Engineer: A phenylalanine on a target loop lies in the middle of this site, with two binder helices around it. The target is a carboxyltransferase domain-containing protein from Alphaproteobacteria, possibly just one domain of it.

Its sequence is: MDIRVLTLGDSAFTIEFPKLKGAIGARSVRALRSCIEQEIDEGRLSGVFDIISASRSLTVCLNPDVANYSDVVESISVLAKKPLNNEGGHKSLWVLPACYEGDLAPDLSDVARRSGLSVEDVVSIHSSAIYDIFLIGFLPGFAFMGEIDPRLQFPRRTSPRIRVPAGSVGIANEQTAVYPWESPGGWHLIARCPVPFFDSAWAQPSLLSPGGSVKFRPISAEEYDDVTADLSAGRISPQSFLTNGEES

The starting design, a 68-residue minibinder, is: GKEEIRREMRELLRAIERNKDRMSFDEGLEIYMSFNEKVYLETDFDELENGELFNIYWERLIRIFRRR

Structure prediction before any mutation:
């Protein structure tokens, strides 16, 4: 594994994976973080008080009263150079409602046409898969998920929309995501999800986190309206779409 | 390019951190979102490229307002 180590004063350093990108980079960082946490739990590494993950890098913050800086750098560098298993268990599964109908899915017919599939097949393929969340970025609460079925993999639009509606479920290349905010965007919009993904008042402001999983549940336009109303009224919470991490 | 944007992000985060006692998380978030939208509209970066670029700064923004 090709890595770069960047010193940050006397008490922190960053491990970078400069040649990895996208989901592979993010999964490699998560795998390294898990290895470091296991070394801490098993008592082979001490004095680490924080670990900050990014898309292709991991920063380790040390207590210099406890840790030998050079020894920790060496230990973690050895871990980072090994092949990393980033196929850890999916500890949380979100089942998110999504409506693939009408104006809520403005690009669905075009995606079906380009793929040579019926609309019903596109919906079935997209909604039957369980997607790994590998990165939160772009917008607050925007969770990059993958990988979608190769038959649905197309480049984003050449001209992005100026205003993608909040809740829009998009696909581009290997990824799917829900746009949490009205924003510019170039992904193909095949559904809309009524669930909010971010609130600064929540203990965890982003509903979704890397390492979790998502499956979309197709709903009718009538159910979309009902779920929207229930969420707005507080009769259900966004957290209620989590399955408690146990499979039936 | 990306290095110039990274420099601007670092400067923006330093300014937010210096002023955090005089602003809310929502205010810091609005500054972040405004800058991110500007970058998206002024560049050819797609959502994933933008997401990778901004990911570490999102993590730092949360830490400024939320203690570990």
């Amino acid at each position: 594994m090709d890595i770069r180590v960047l010193t940050l004063g006397d008490s922190a350093f960053t491990i970078e994976f400069p040649k990895l990108k996208g989901a592979i980079g993010a999964r490699s960082v998560r795998a390294l973080r898990s290895c470091i946490e296991q070394e801490i739990d098993e008592g082979r590494l001490s004095g680490v008080f924080d670990i900050i993950s990014a898309s292709r890098s991991l920063t380790v913050c040390l207590n210099p009263d406890v840790a030998n800086y050079s020894d920790v750098v060496e230990s973690i560098s050895v871990l980072a150079k090994k092949p990393l298993n980033n196929e850890g268990g999916h500890k949380s599964l979100w089942v998110l409602p999504a409506c693939y109908e009408g104006d809520l899915a403005p690009d669905l017919s075009d995606v079906a046409r380009r793929s040579g599939l019926s609309v019903e097949d596109v919906v079935s393929i997209h909604s039957s898969a369980i997607y790994d969340i590998f990165l939160i970025g772009f917008l607050p609460g925007f969770a990059f998920m993958g990988e979608i079925d190769p038959r649905l993999q197309f480049p984003r639009r050449t001209s992005p929309r100026i205003r993608v509606p909040a809740g829009s479920v998009g696909i581009a290349n290997e990824q799917t995501a829900v746009y949490p905010w009205e924003s510019p965007g170039g992904w193909h919009l095949i559904a809309r999800c009524p669930v909010p993904f971010f609130d600064s008042a929540w203990a965890q402001p982003s509903l979704l986190s890397p390492g979790g999983s998502v499956k979309f549940r197709p709903i009718s336009a009538e159910e979309y309206d009902d779920v929207t109303a229930d969420l707005s009224a507080g009769r259900i919470s966004p957290q209620s779409f989590l399955t408690n991490g146990e499979e039936s | 390019g990306k290095e110039e944007i990274r420099r601007e992000m670092r400067e923006l985060l330093r300014a937010i951190e210096r002023n955090k006692d005089r602003m809310s998380f929502d205010e810091g978030l609005e500054i972040y979102m405004s800058f991110n939208e500007k970058v998206y509209l002024e560049t050819d970066f797609d959502e994933l490229e933008n997401g990778e670029l901004f990911n570490i700064y999102w993590e730092r923004l949360i830490r400024i307002f939320r203690r570990r």

Analyst: That residue is the target's Phe138, flanked by Pro140, Pro184 and Arg156. The binder meets them mainly through helices 2 and 3. Every structure and effect on binding here is computed, not measured.

Engineer: Is Asp26→Leu expected to increase the binder's affinity for the target?

Analyst: No, a large decrease is expected. Asp26, in helix 2, hydrogen-bonds to the target's Ser200, which leucine only grazes. Losing that bond probably outweighs the contacts that appear elsewhere. The starting design remains the baseline.

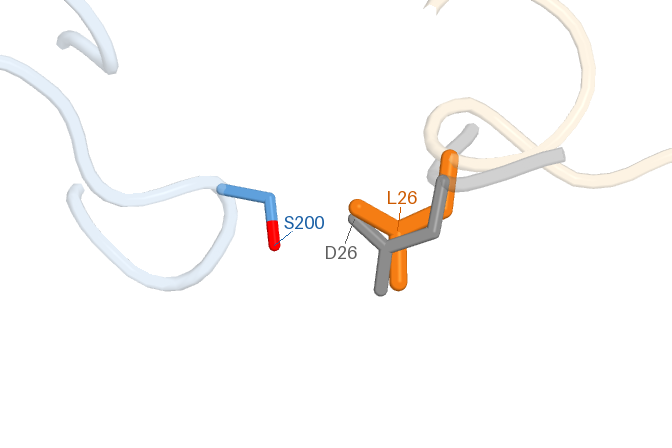
Asp26→Leu beside the target's Ser200, with the old side chain in gray, the new one in orange and the target in blue. In every panel, a dashed line is a polar contact in that particular model; some don't hold up in repeat predictions, and the text doesn't count them.

Engineer: How does the Arg68→Trp variant compare with the baseline in affinity?

Analyst: It is predicted to match it closely. Arg68, at the binder's tail, has no lasting target contact. Tryptophan there forms a backbone hydrogen bond to the target's Gln204, but its ring finds no steady partner, and helix 2 both gains and loses contacts. Arginine stays.

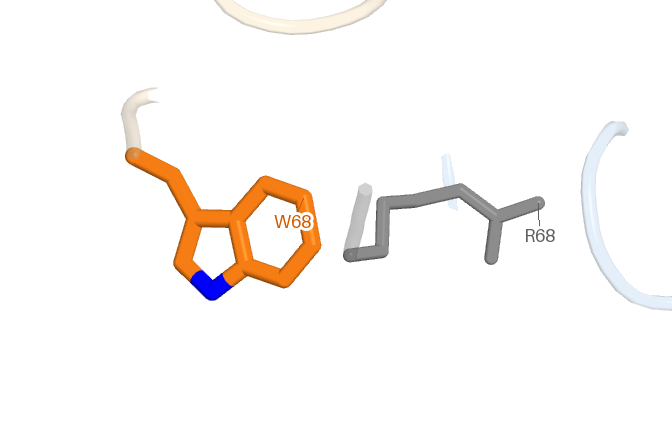
Arg68→Trp, with the old binder laid onto the new pose and no target residue near enough to draw.

Engineer: Compare the Asn50→Leu variant with the baseline: which binds more tightly?

Analyst: The variant, according to the prediction. Both side chains rest against the target's Phe138 from helix 3. Leucine is similar in size but nonpolar, so it probably suits the aromatic ring better than an amide does. The binder's Tyr40 also picks up the target's Pro160. Leu50 joins the baseline.

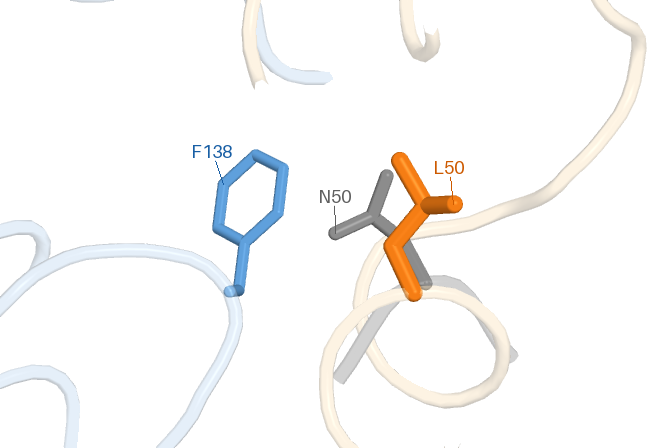
Asn50→Leu next to the target's Phe138.

Engineer: Should Asn55→Ser raise the affinity?

Analyst: No, essentially no change is expected. Asn55, in helix 3, touches the target's Leu135 and hydrogen-bonds to the backbone of its Ile136. The shorter serine trades these for contact with the target's Ala54, suggesting that this bond adds little overall. Asparagine is kept.

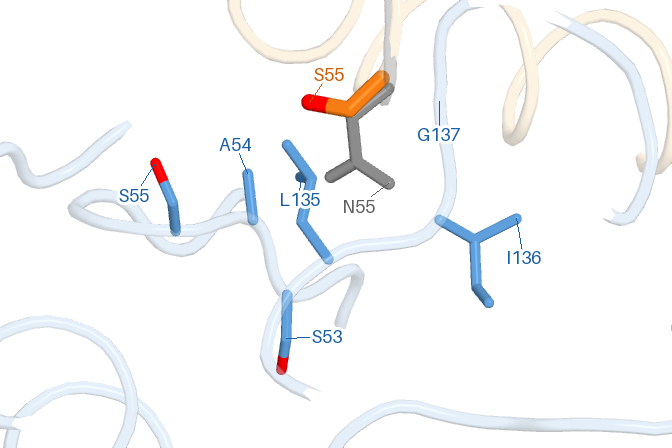
Asn55→Ser among target residues including Ala54, Leu135 and Ile136.

Engineer: I would like to know how Tyr40→Gly compares with the baseline.

Analyst: Its predicted affinity falls far short. From helix 2, Tyr40 lies against the target's Phe138, Pro160, Pro184 and Gly185, and hydrogen-bonds to its Arg156 and Gly186 backbone. Glycine, with no side chain, keeps none of this and may also destabilize the helix. The backbone bond from the binder's Asp44 to the target's Arg156 goes too. Tyrosine stays.

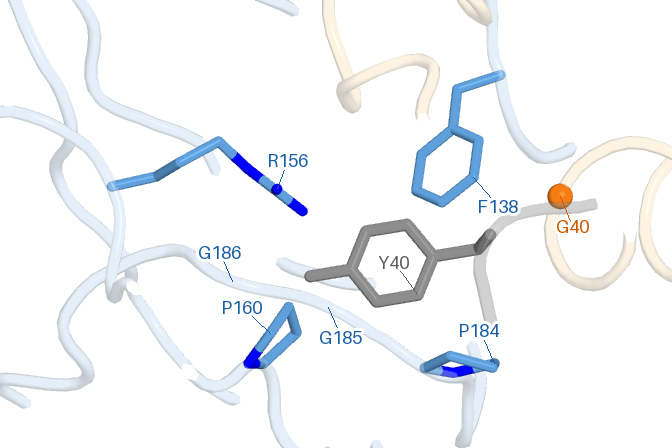
Tyr40→Gly with the target's Phe138, Arg156, Pro160 and Pro184 through Gly186.

Engineer: Which binds more tightly, the Leu29→Thr variant or the baseline?

Analyst: The variant is predicted to. Leu29, in helix 2, touches the target's Pro140, Trp181 and Phe198, and threonine gives up the Trp181 contact. Meanwhile the binder's Phe25 reaches the target's Pro205, and the binder's Tyr32 reaches Pro140. The smaller side chain may let its neighbors settle closer. Thr29 is carried forward with Leu50.

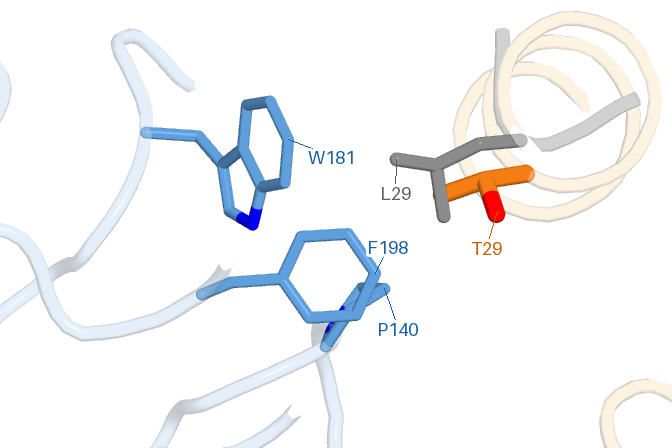
Leu29→Thr facing the target's Pro140, Trp181 and Phe198.

Engineer: Is Trp58→Leu expected to increase affinity?

Analyst: Yes, an increase is expected. Trp58, in helix 3, contacts the target's Pro140 and Phe198, and leucine retains only Pro140. However, the binder's Met33 now meets the target's Leu139, and the binder's Ile62 meets the target's Pro205. A compact hydrophobic side chain plausibly lets both helices seat better than the bulky indole does. Leu58 enters the baseline.

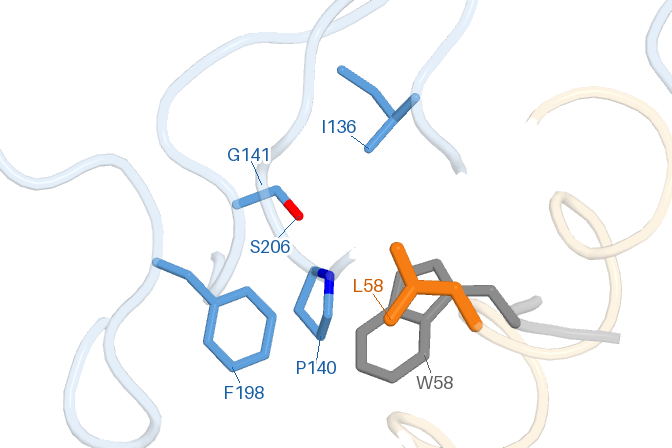
Trp58→Leu with target residues including Ile136, Pro140 and Phe198.

Engineer: How does the Asn36→Tyr variant measure up to that baseline?

Analyst: It falls short in predicted affinity. Asn36, in helix 2, hydrogen-bonds to the backbone of the target's Phe138. Tyrosine instead leans on Phe138 and the adjacent Leu139. The added packing apparently cannot make up for a short amide that satisfies a polar backbone group, so asparagine remains.

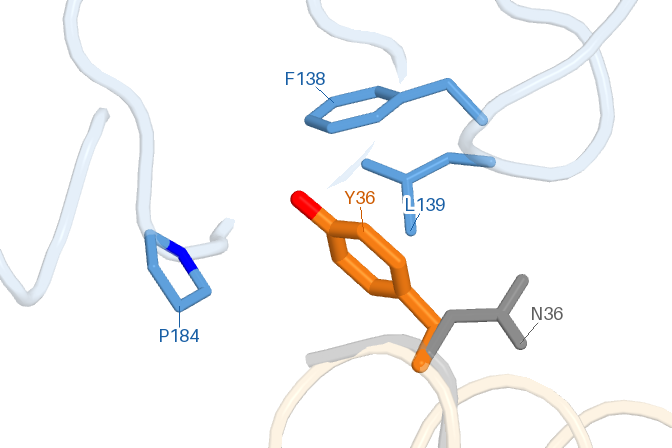
Asn36→Tyr near the target's Phe138, Leu139 and Pro184.

Engineer: Between Glu47→Leu and the baseline, which holds the target more tightly?

Analyst: The baseline does, as modelled. Glu47, at the start of helix 3, lies against the target's Phe138, Phe144 and Trp187. It forms a salt bridge with the target's Arg156 and hydrogen-bonds to its Tyr179, Trp187 and Gly186 backbone. Leucine touches more of the aromatic lining but makes none of those polar links. The pocket seems to want a carboxylate despite its greasy walls, and the replacement is dropped.

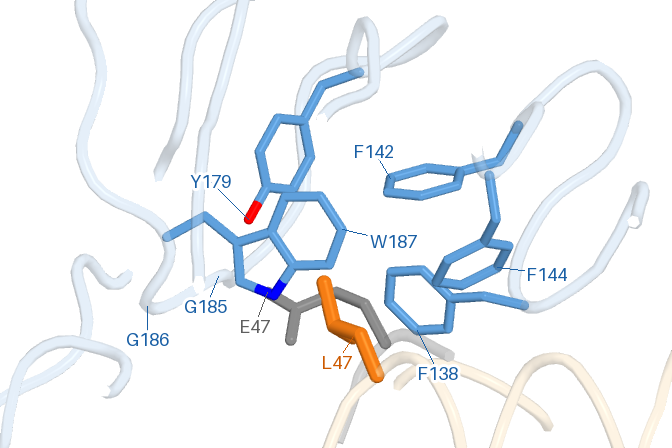
Glu47→Leu amid target residues including Phe138, Phe142, Phe144, Tyr179 and Trp187.

Engineer: Would Glu47→Thr be expected to improve affinity?

Analyst: No, a decrease is expected. Threonine contacts the aromatic walls and keeps a hydrogen bond to the target's Trp187, but loses the salt bridge and the other hydrogen bonds. Taken with leucine, this suggests that polarity alone is not enough and that glutamate's reach and charge matter. Glu47 stays.

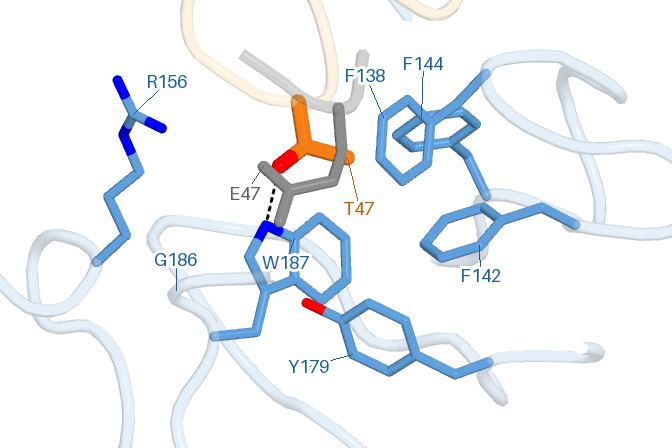
Glu47→Thr with target residues including Arg156, Tyr179, Gly186 and Trp187.

Engineer: Where does the Leu58→Lys variant stand against the baseline?

Analyst: Far below it in computed affinity. Lysine leaves the target's Pro140, which both tryptophan and leucine touch, and lies against its Ile136. Bringing a charge into this nonpolar patch is probably costly, and a new hydrogen bond from the binder's Glu52 to the target's Ser55 does not rescue it. Leucine is retained.

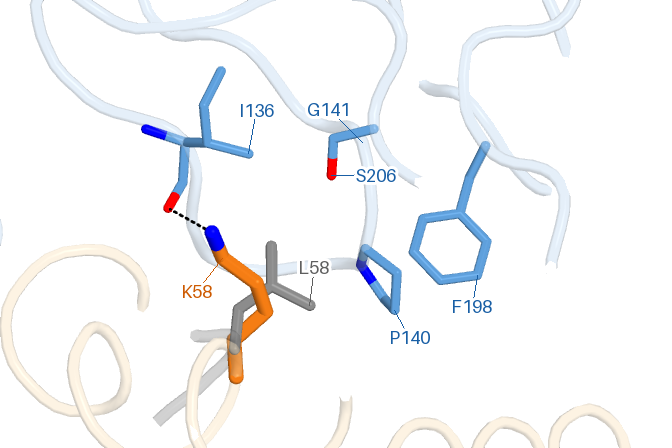
Leu58→Lys beside target residues including Ile136, Pro140 and Phe198.

Engineer: Compare Tyr40→Glu with the baseline: which is the tighter binder?

Analyst: The prediction favors the baseline. Glutamate still touches the target's Phe138 and Pro184, but loses its Pro160 and Gly185 along with tyrosine's hydrogen bonds. No salt bridge to the target's Arg156 appears, despite the complementary charge. As with glycine, the likely loss is a broad ring with a well-placed hydroxyl, so Tyr40 remains.

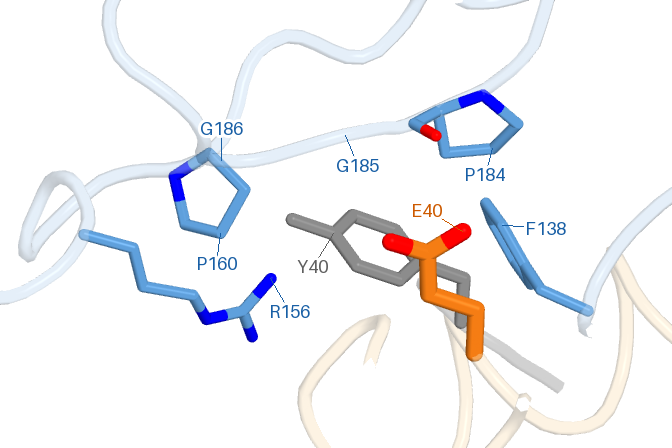
Tyr40→Glu with the target's Phe138, Arg156, Pro160 and Pro184 through Gly186.

Engineer: Is Glu52→Trp expected to strengthen binding?

Analyst: No, it is expected to stay about level. In this baseline Glu52, on helix 3, only brushes the target's Gly22, Ser55 and Leu135. Tryptophan settles against those and the target's Ala26 and Phe134. The contacts do not explain why this brings no gain. Glutamate is kept.

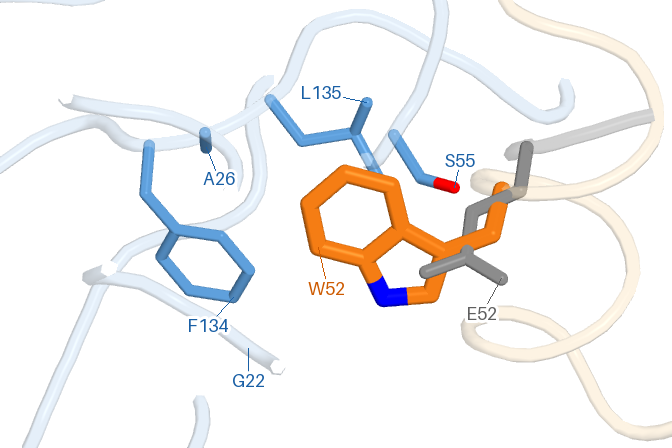
Glu52→Trp with the target's Gly22, Ala26, Ser55, Phe134 and Leu135.

Engineer: How does Tyr32→Phe compare with the baseline in affinity?

Analyst: The two are predicted to be closely matched. Either ring reaches from helix 2 to the target's Pro140, so the hydroxyl appears dispensable here. The baseline keeps tyrosine.

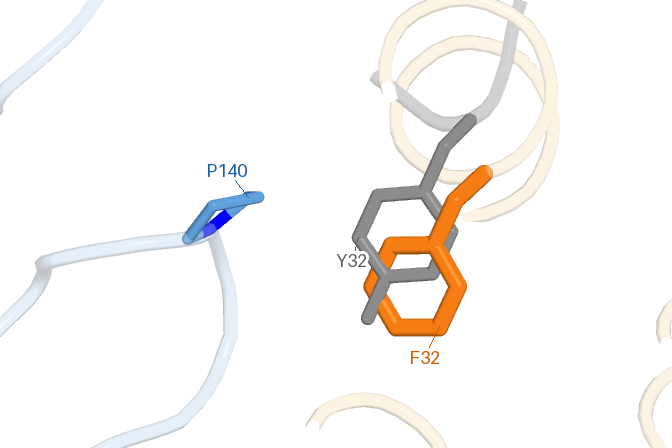
Tyr32→Phe against the target's Pro140.

Engineer: Take Asn55→Ser again, now with Thr29 and Leu58 present. Does the variant or the baseline bind more tightly?

Analyst: Neither; they look equivalent in the prediction. Serine again loses the hydrogen bond to the target's Ile136 backbone, though this time it keeps contact with the target's Leu135. That bond seems to matter little in either setting. Asn55 stays.

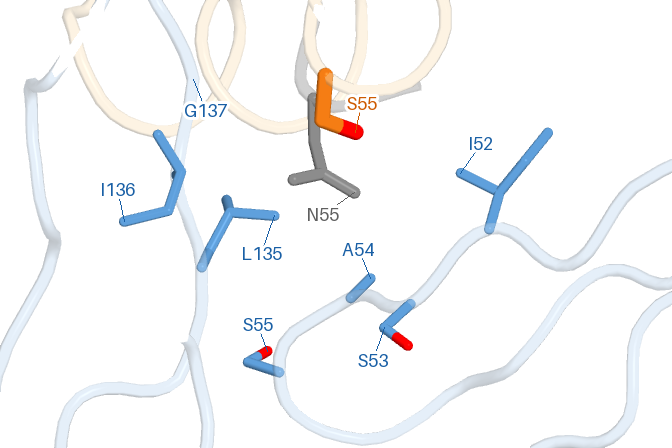
Asn55→Ser with the target's Ile52 through Ser55 and Leu135 through Gly137.

Engineer: Should Ile56→Val increase the affinity?

Analyst: No, no real change is expected. Ile56, in helix 3, touches the target's Ala54, whereas valine touches its Ile52. One small hydrophobic contact seems to substitute for another. The binder's Glu59 also comes near the target's like-charged Asp50, with no evident net cost. Isoleucine remains.

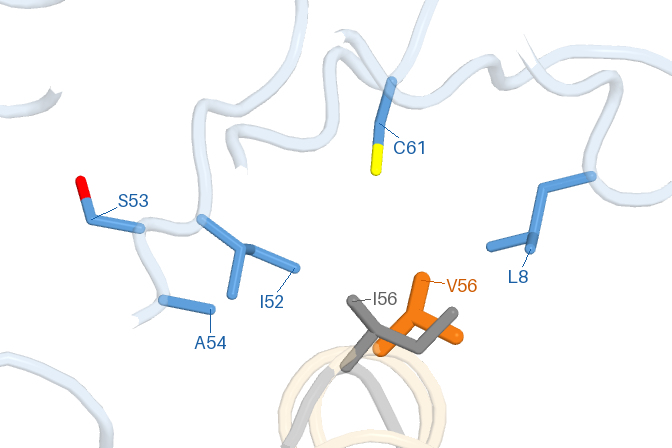
Ile56→Val near target residues including Ile52, Ser53 and Ala54.

Engineer: Which design is best overall?

Analyst: The one carrying Leu29→Thr + Asn50→Leu + Trp58→Leu. It is predicted to bind far better than the starting design, and its interface is modelled with confidence.

Its sequence is: GKEEIRREMRELLRAIERNKDRMSFDEGTEIYMSFNEKVYLETDFDELELGELFNIYLERLIRIFRRR

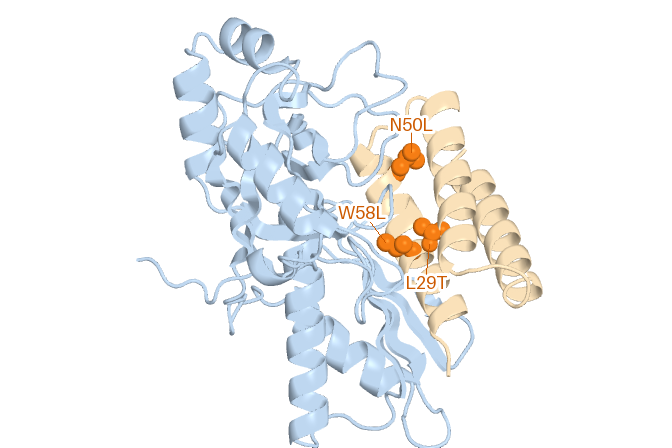
The final complex, with the target in pale blue, the binder in pale orange and the binder's Thr29, Leu50 and Leu58 as orange spheres.

Engineer: What does this target want from a binder?

Analyst: The predictions favor specific polar anchors with compact packing around them. On the binder, that means Tyr40 spanning the target's Phe138 and nearby prolines, Glu47 pairing with the target's Arg156, Asp26 bonding to its Ser200, and Asn36 bonding to its Phe138 backbone. Leucine suits binder position 50, against that same phenylalanine. Facing the target's Pro140, threonine at binder position 29 and leucine at 58 fare better than their larger predecessors.

They disfavor trading those anchors for hydrophobic contact, removing the ring at binder position 40, or putting lysine at 58. Binder positions 32, 52, 55, 56 and 68 tolerate the replacements tried without benefiting, so extra contact alone is no reason to expect tighter binding.